# Fitting a minibinder to the helix and strands of a bacterial methyltransferase

A phenylalanine sits on a strand of this bacterial class I SAM-dependent methyltransferase, beside a helical stretch that offers further hydrophobic side chains. Together they form a greasy patch with a charged border, the site for the 89-residue minibinder examined here. Every structure and binding outcome below was computed rather than measured.

Target sequence: MDKKRTCSQRLKAVVEALPLKPGIRVLEIGCGPGAAAREIVKHIGKGYVLAIDRSEKAIAQAVKNSEEEIRSGRLSFRKAAVEDFLLEPDEQPFDIAFAVRVGALDGRHPGKGEQALPKIAGALTENGKLYIDGGNPLREIPITGYR

Starting binder: MLALLEAVKRNFGLDERVIEEMYRKLIERYGPPLEEYLRLAMAGDEEGLREFARRYGRRVGVFSILYDLVARAGRGDREAYELLVMVVE

Predicted starting complex, target first:
């Protein structure tokens, strides 16, 4: 079985399940080399994706792979750990946040979730929601207690 | 940007053609805005960088990543150099 094809099809299904629309602002957490972020860009028109990862190598790979999306202004990357994430001055909050395979957010590391969730909530609009890969295909993680 | 890449060239023993090609590729992909960002960052022009961020906000993050890689490589950081080469390829 070709695991590369299966993972790619899985990411597409997850992205298609997100409530994307033209103009939406999306924060992706744990973006790796940028595959999901580039797929999200296809569905948002004049929207915007900020994709973060703590790994400098992942971010460099993502920048290399995403030159057209970066040039268009619809995608940007930032080296950051989610537990340290803050909006830059004058940066507008995001409408949704999305994380794939982030153990801090799926219950496996509760202490790390407690550090990450307030930061994510602080980066989202009042009605913003956090989604993670739940395998079928998405799961919403409640954040109202951290606003 | 060429001045920053000259330091990279010296530290890693690169042919001048390699540095010229890196410069050309970066300008092709990101245009004059990247060159302006790098000039402002090199000069420590904080007001200029703030004005740049107001004009190019969404793209500033990627420019700062590229500046950090080039500057660190220019100081001899091999990990930054390897990532810079990967990004430019």
């Amino acid at each position: 079985m070709d695991k590369k094809r299966t993972c790619s099809q899985r990411l597409k299904a997850v992205v298609e399940a997100l409530p994307l629309k033209p103009g939406i602002r999306v924060l992706e957490i744990g973006c790796g080399p940028g595959a999901a972020a580039r797929e999200i860009v296809k569905h948002i028109g004049k929207g915007y994706v900020l994709a973060i990862d703590r790994s400098e190598k992942a971010i460099a790979q993502a920048v290399k792979n995403s030159e057209e999306e970066i040039r268009s202004g619809r995608l940007s990357f930032r080296k950051a750990a989610v537990e340290d994430f803050l909006l830059e001055p004058d940066e507008q909050p995001f409408d949704i946040a999305f994380a794939v395979r982030v153990g801090a957010l799926d219950g496996r590391h509760p202490g790390k979730g407690e550090q990450a969730l307030p930061k994510i909530a602080g980066a989202l609009t009042e009605n913003g929601k956090l989604y993670i890969d739940g395998g079928n295909p998405l799961r919403e993680i409640p954040i109202t207690g951290y606003r | 940007m060429l001045a920053l890449l000259e330091a990279v060239k010296r530290n890693f023993g690169l042919d001048e053609r390699v540095i010229e090609e890196m410069y050309r590729k970066l300008i092709e992909r990101y245009g004059p805005p990247l060159e302006e960002y790098l000039r402002l960052a090199m000069a420590g022009d904080e007001e200029g960088l703030r004005e740049f961020a107001r004009r190019y906000g969404r793209r500033v993050g990627v420019f700062s990543i590229l500046y950090d890689l080039v500057a660190r490589a220019g100081r001899g950081d091999r990990e930054a150099y390897e990532l810079l080469v990967m990004v430019v390829e």

In the starting model, the binder's fifth helix placed Ile65 against that phenylalanine, Phe77, and against target Ile59, while binder Val62 met target Val63 and Ile70. Leu83, Met86 and Val87 of the binder's sixth helix gathered around target Ala60. Salt bridges joined binder Arg29 to target Glu67 and binder Arg72 to target Glu56.

Each variant was built on the current lead, meaning the best design up to that point, and ranked against it. All mutations were in the binder.

## The sixth helix and target Ala60

For V87F, the predicted binding verdict was unfavorable. Binder Val87 had rested on target Ala60, whereas the phenylalanine lay against target Val63 and Lys64. Elsewhere, binder Ile65 lost its packing on target Ile59 and Phe77. The ring may have been too bulky to fit without disturbing the neighboring helix, a cost that new hydrogen bonds elsewhere apparently did not repay.

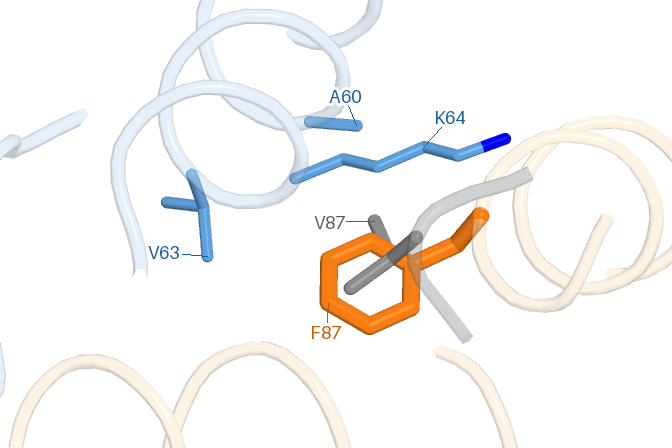
V87F beside target Ala60, Val63 and Lys64, with the old side chain in gray, the new one in orange and target residues in blue. These views use one predicted model apiece and draw its polar contacts as dashes; only those that persist from model to model count as bonds in the text.

Predicted affinity for the V87I variant stayed about the same. Isoleucine is branched like valine and only one carbon larger, and it kept the contact with target Ala60 without finding another partner. The starting design remained the current lead.

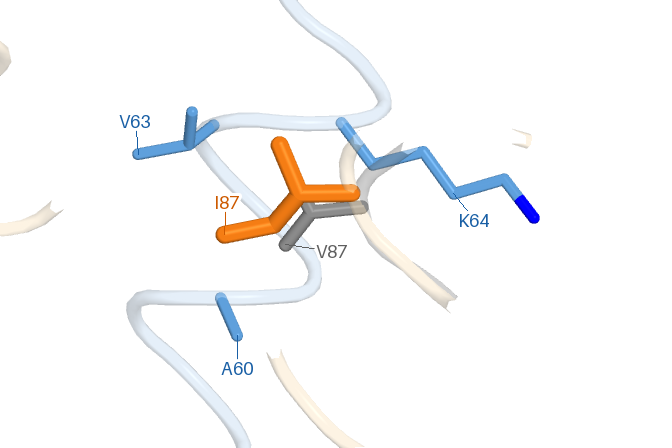
V87I with target Ala60, Val63 and Lys64.

## The fifth helix and its neighbors

After G61D, the binder was predicted to hold the target more tightly than the current lead did. Gly61, in the binder's fifth helix, had only grazed target Ser76 and Phe77. Aspartate supplied a short, negatively charged side chain that formed a salt bridge with Arg78 on the same target strand. That attraction probably outweighed any repulsion from nearby target Glu91. G61D was carried forward.

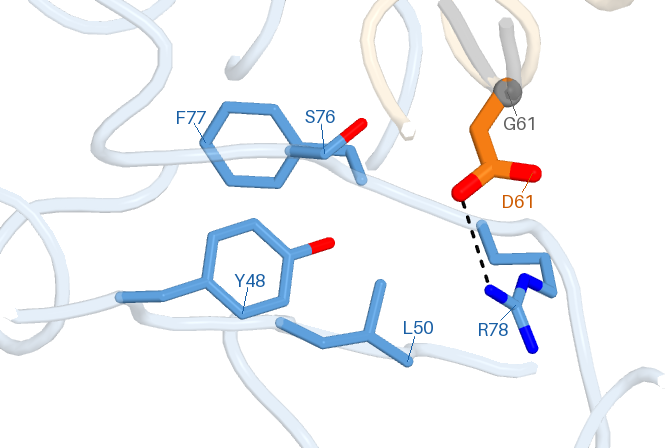
G61D with target Tyr48, Leu50, Ser76, Phe77 and Arg78.

Modelled binding under R29N+Y30F+L83Y was severely impaired. In the current lead's second helix, Arg29 lay against target Glu67 and made a backbone hydrogen bond to target Arg71, while its neighbor Tyr30 brushed target Val63. Binder Leu83 covered target Glu56, Lys57 and Ala60. The variant could not be placed reliably on the target, so its contacts are unknown and no single mutation can be blamed.

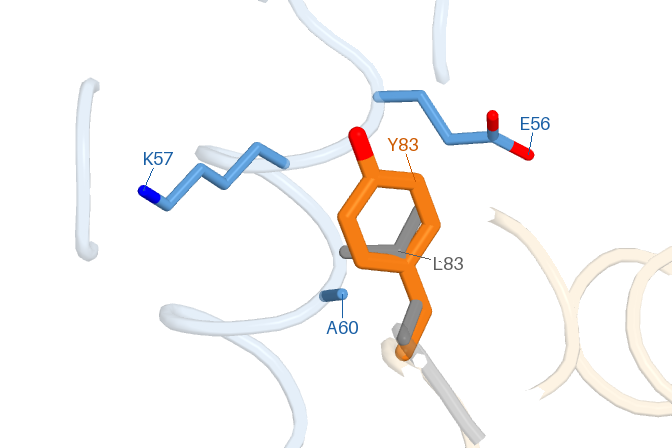
L83Y with target Glu56, Lys57 and Ala60, the variant overlaid on the earlier design's pose.

For R29E+I65Y+V87E, the computed call was far worse. Here too, no dependable bound arrangement emerged, though the old contacts suggest possible problems. Binder Glu29 would face the like charge of target Glu67, binder Tyr65 would need extra room at target Ile59 and Phe77, and binder Glu87 would press a charge onto target Ala60. These effects could not be separated.

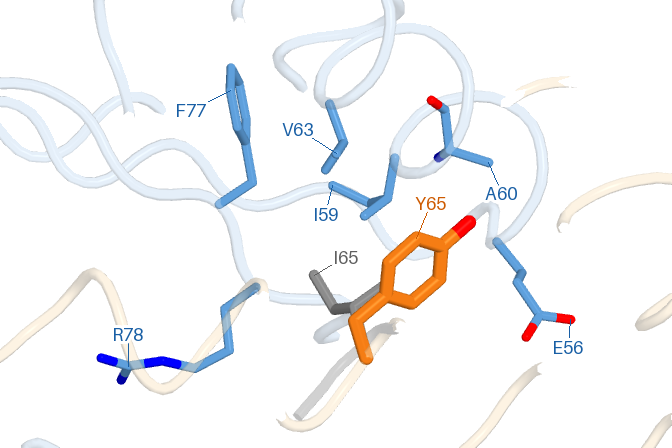
I65Y with target Glu56, Ile59, Ala60, Val63, Phe77 and Arg78, the variant overlaid on the earlier design's pose.

Looking at V62E, the predicted verdict was strongly unfavorable. Binder Val62 had nestled against target Val63 and Ile70, and glutamate occupied the same spot. Neither hydrophobic partner can compensate a carboxylate for the water it sheds, so burying the charge is the likely problem. Binder Leu83 also lost contact with target Ala60. A side chain can keep its neighbors and still be a poor chemical match for them.

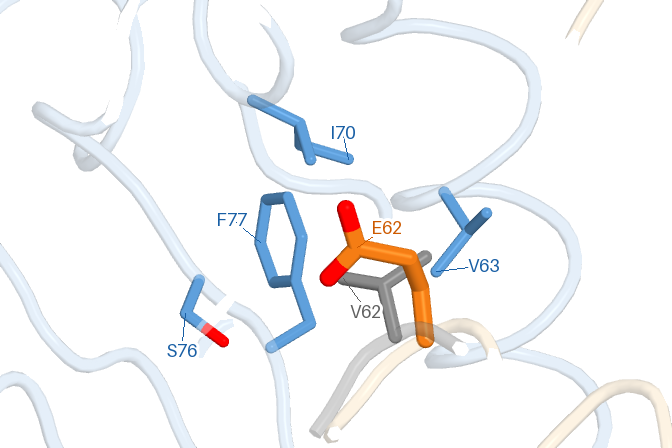
V62E with target Val63, Ile70, Ser76 and Phe77.

## Along the target's helical face

Predicted affinity for V87I, now tested alongside binder Asp61, was essentially unchanged. Isoleucine again sat on target Ala60 just as valine had. A backbone hydrogen bond appeared between binder Met86 and target Lys64, but it brought no evident benefit, and the current lead kept its valine.

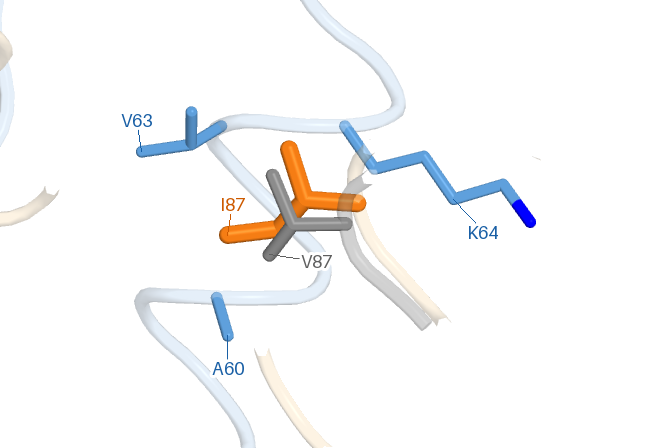
V87I near target Ala60, Val63 and Lys64.

With R29N, the binder was expected to hold on about as tightly as the current lead. Asparagine retained arginine's packing on target Glu67 and the backbone hydrogen bond to target Arg71, and it added a hydrogen bond to Glu67. A neutral polar residue therefore seemed sufficient, which suggests that R29N alone did not account for the result of R29N+Y30F+L83Y. The mutation was not kept.

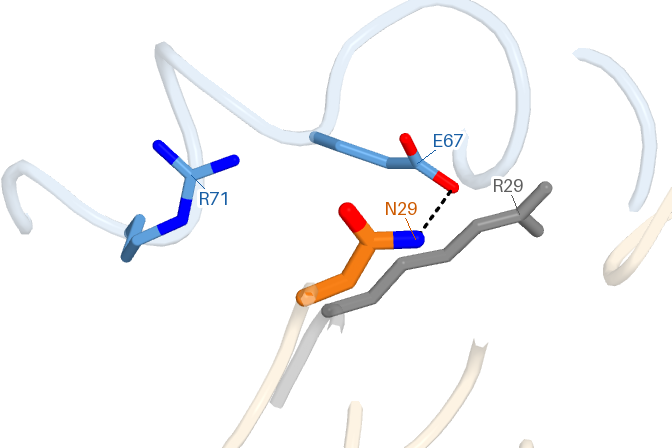
R29N with target Glu67 and Arg71.

Computed binding under E89R was preserved. Glu89, the binder's C-terminal residue, had formed a salt bridge with target Lys64, while arginine made only glancing contact with that lysine. Ion pairs at chain ends are often mobile and screened by water, which may explain why this one was dispensable. The current lead stayed as it was.

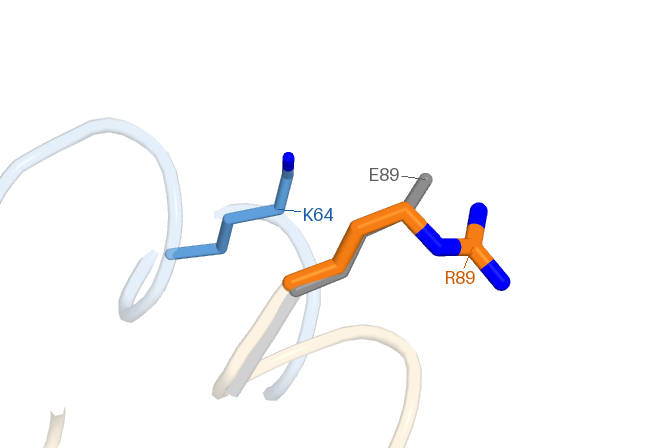
E89R with target Lys64.

## Facing the strand at target Arg78

The predicted call on D61F was much worse. Phenylalanine leaned on target Ser76 and Arg78 but gave up aspartate's salt bridge to that arginine, and binder Val62 lost its contact with target Val63. The ring plausibly did harm both by removing a polar partner and by disrupting the packing next door.

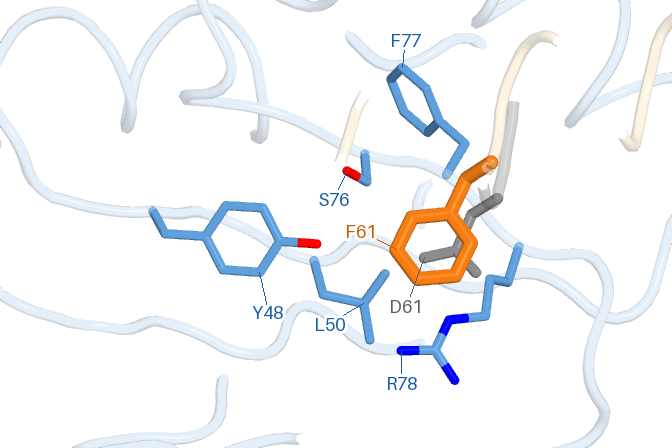
D61F with target Tyr48, Leu50, Ser76, Phe77 and Arg78.

For D61S, the modelled binding verdict was unfavorable. Serine replaced the salt bridge to target Arg78 with a hydrogen bond. The setback was smaller than with phenylalanine, consistent with a compact polar side chain doing part of aspartate's job in this design.

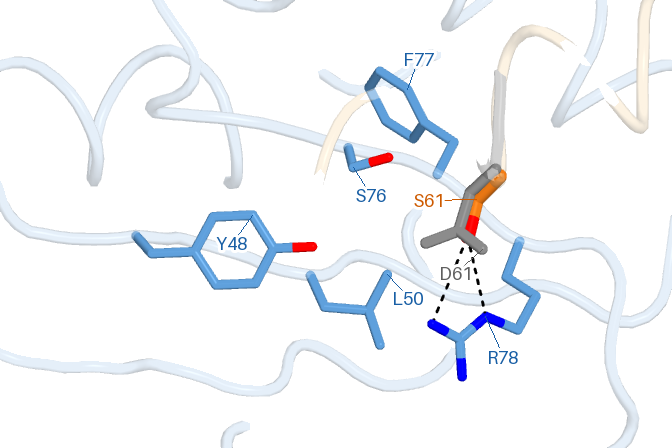
D61S with target Tyr48, Leu50, Ser76, Phe77 and Arg78.

Predicted affinity for the D61W variant went down sharply. The binder adopted a different pose, with tryptophan leaving target Arg78 for target Leu105, Pro110, Gly113, Leu117 and Ile141, and hydrogen bonding to target Glu114. The move suggests that the original site accommodated the large ring poorly. Asp61 stayed in the current lead.

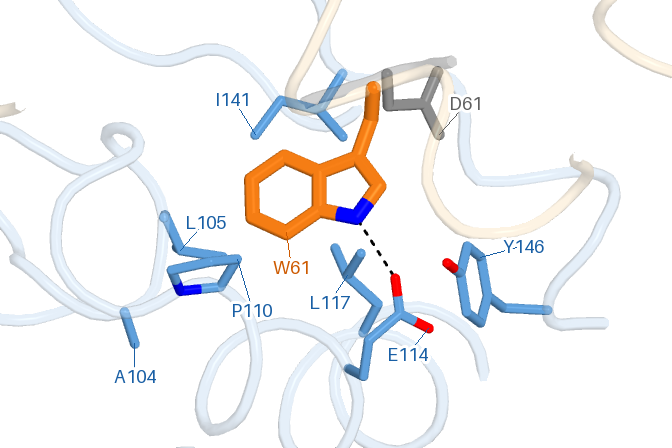
D61W with target Ala104, Leu105, Pro110, Glu114, Leu117, Ile141 and Tyr146, the old binder overlaid on the new pose.

## The binder's loop and the surrounding helices

After R59H+M86L+V87I, the binder was predicted to grip more tightly than the current lead. In the loop before the fifth helix, binder Arg59 had scarcely reached target Ile70 and Arg71, whereas histidine hydrogen bonded to their backbone. Its neighbor Arg58 gained hydrogen bonds to the backbone of target Gly47 and Gly73.

In the binder's sixth helix, Leu86 kept methionine's packing on target Ala60 and Lys64, let go of Gln61 and made a backbone hydrogen bond to Lys64. Binder Ile87 now reached target Val63 as well as Ala60. V87I had been neutral alone, so the gain probably involved the other mutations or the combination. All three were carried forward.

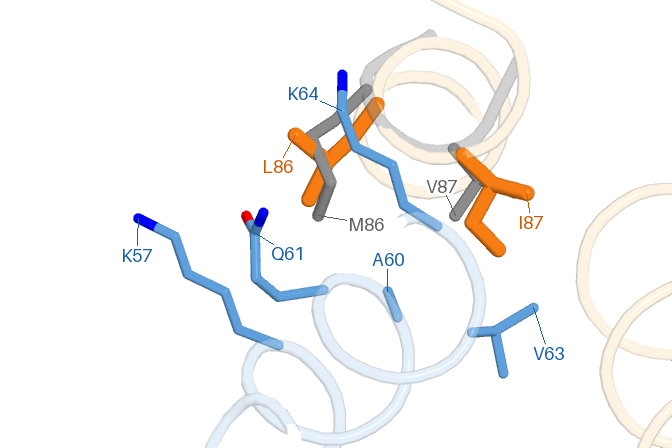
M86L+V87I with target Lys57, Ala60, Gln61, Val63 and Lys64.

Modelled binding under G57P improved. Binder Gly57 had no lasting contact with the target, and proline only skimmed target Tyr48, while the salt bridge from binder Glu89 to target Lys64 disappeared. These contacts do not explain the gain. One possibility is that proline, being far more constrained than glycine, held the loop closer to its bound shape. G57P joined the current lead.

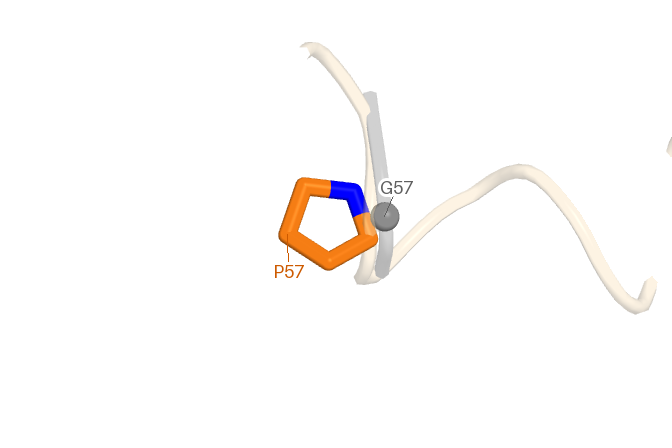
G57P, with no target residue near enough to be drawn.

For D61S on this updated lead, the computed call was no real difference. Serine again traded the salt bridge with target Arg78 for a hydrogen bond, an exchange that had been costly earlier. Perhaps the revised loop and sixth helix made the binder less dependent on the charge pair. Binder Asp61 was retained.

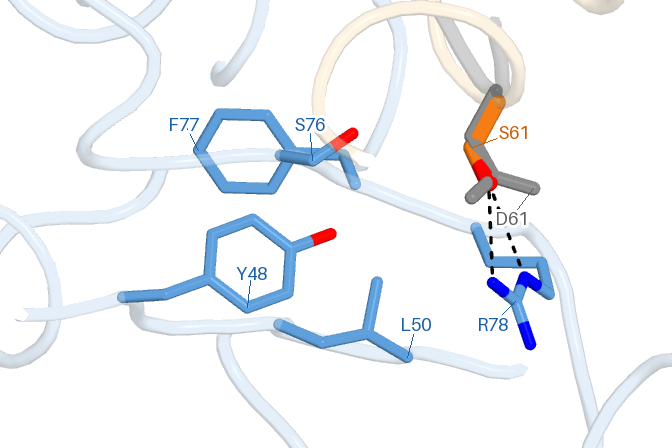
D61S near target Tyr48, Leu50, Ser76, Phe77 and Arg78.

Looking at Y30M, the predicted verdict was neutral. Tyr30, in the binder's second helix, had rested on target Ile70, and methionine extended that contact to target Val63 and Glu67. The cost of ordering a flexible side chain may have offset the broader packing. The tyrosine stayed.

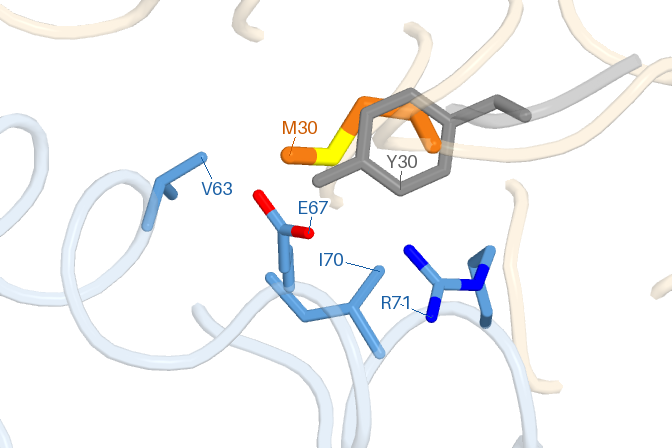
Y30M with target Val63, Glu67, Ile70 and Arg71.

## What this surface asks of a binder

The best design overall carried G57P+R59H+G61D+M86L+V87I. Its predicted binding ranked far above that of the start, and its interface was modelled with confidence.

Final binder: MLALLEAVKRNFGLDERVIEEMYRKLIERYGPPLEEYLRLAMAGDEEGLREFARRYPRHVDVFSILYDLVARAGRGDREAYELLVLIVE

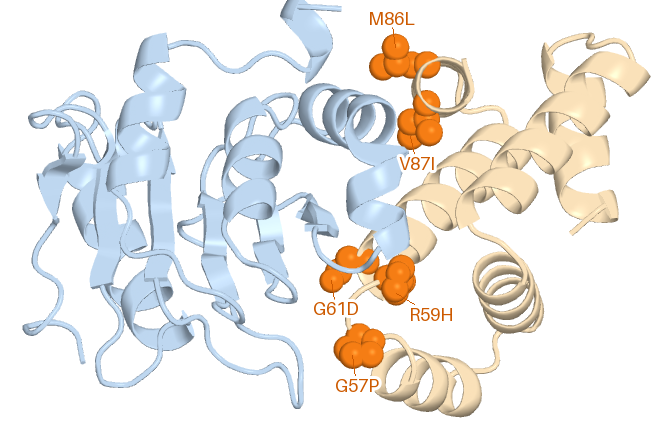
The whole final complex, with the target in pale blue, the binder in pale orange and side chains that differ from the start as orange spheres.

The predictions favor a center of moderately sized aliphatic side chains: binder Val62 on target Val63 and Ile70, binder Ile65 on target Phe77, and binder Leu83, Leu86 and Ile87 around target Ala60. Opposite target Arg78, they favor a small polar residue at binder position 61. Aspartate was the more dependable choice, with serine matching it only in the later design.

In the binder's loop, they favor proline at 57, followed by Arg58 and His59 hydrogen bonding to the target backbone, although neither of those two was tested alone. Binder positions 29, 30 and 89 each tolerated a substitution. The changes to avoid, by these predictions, are a negative charge at binder position 62 and bulky aromatic rings at 61 or 87.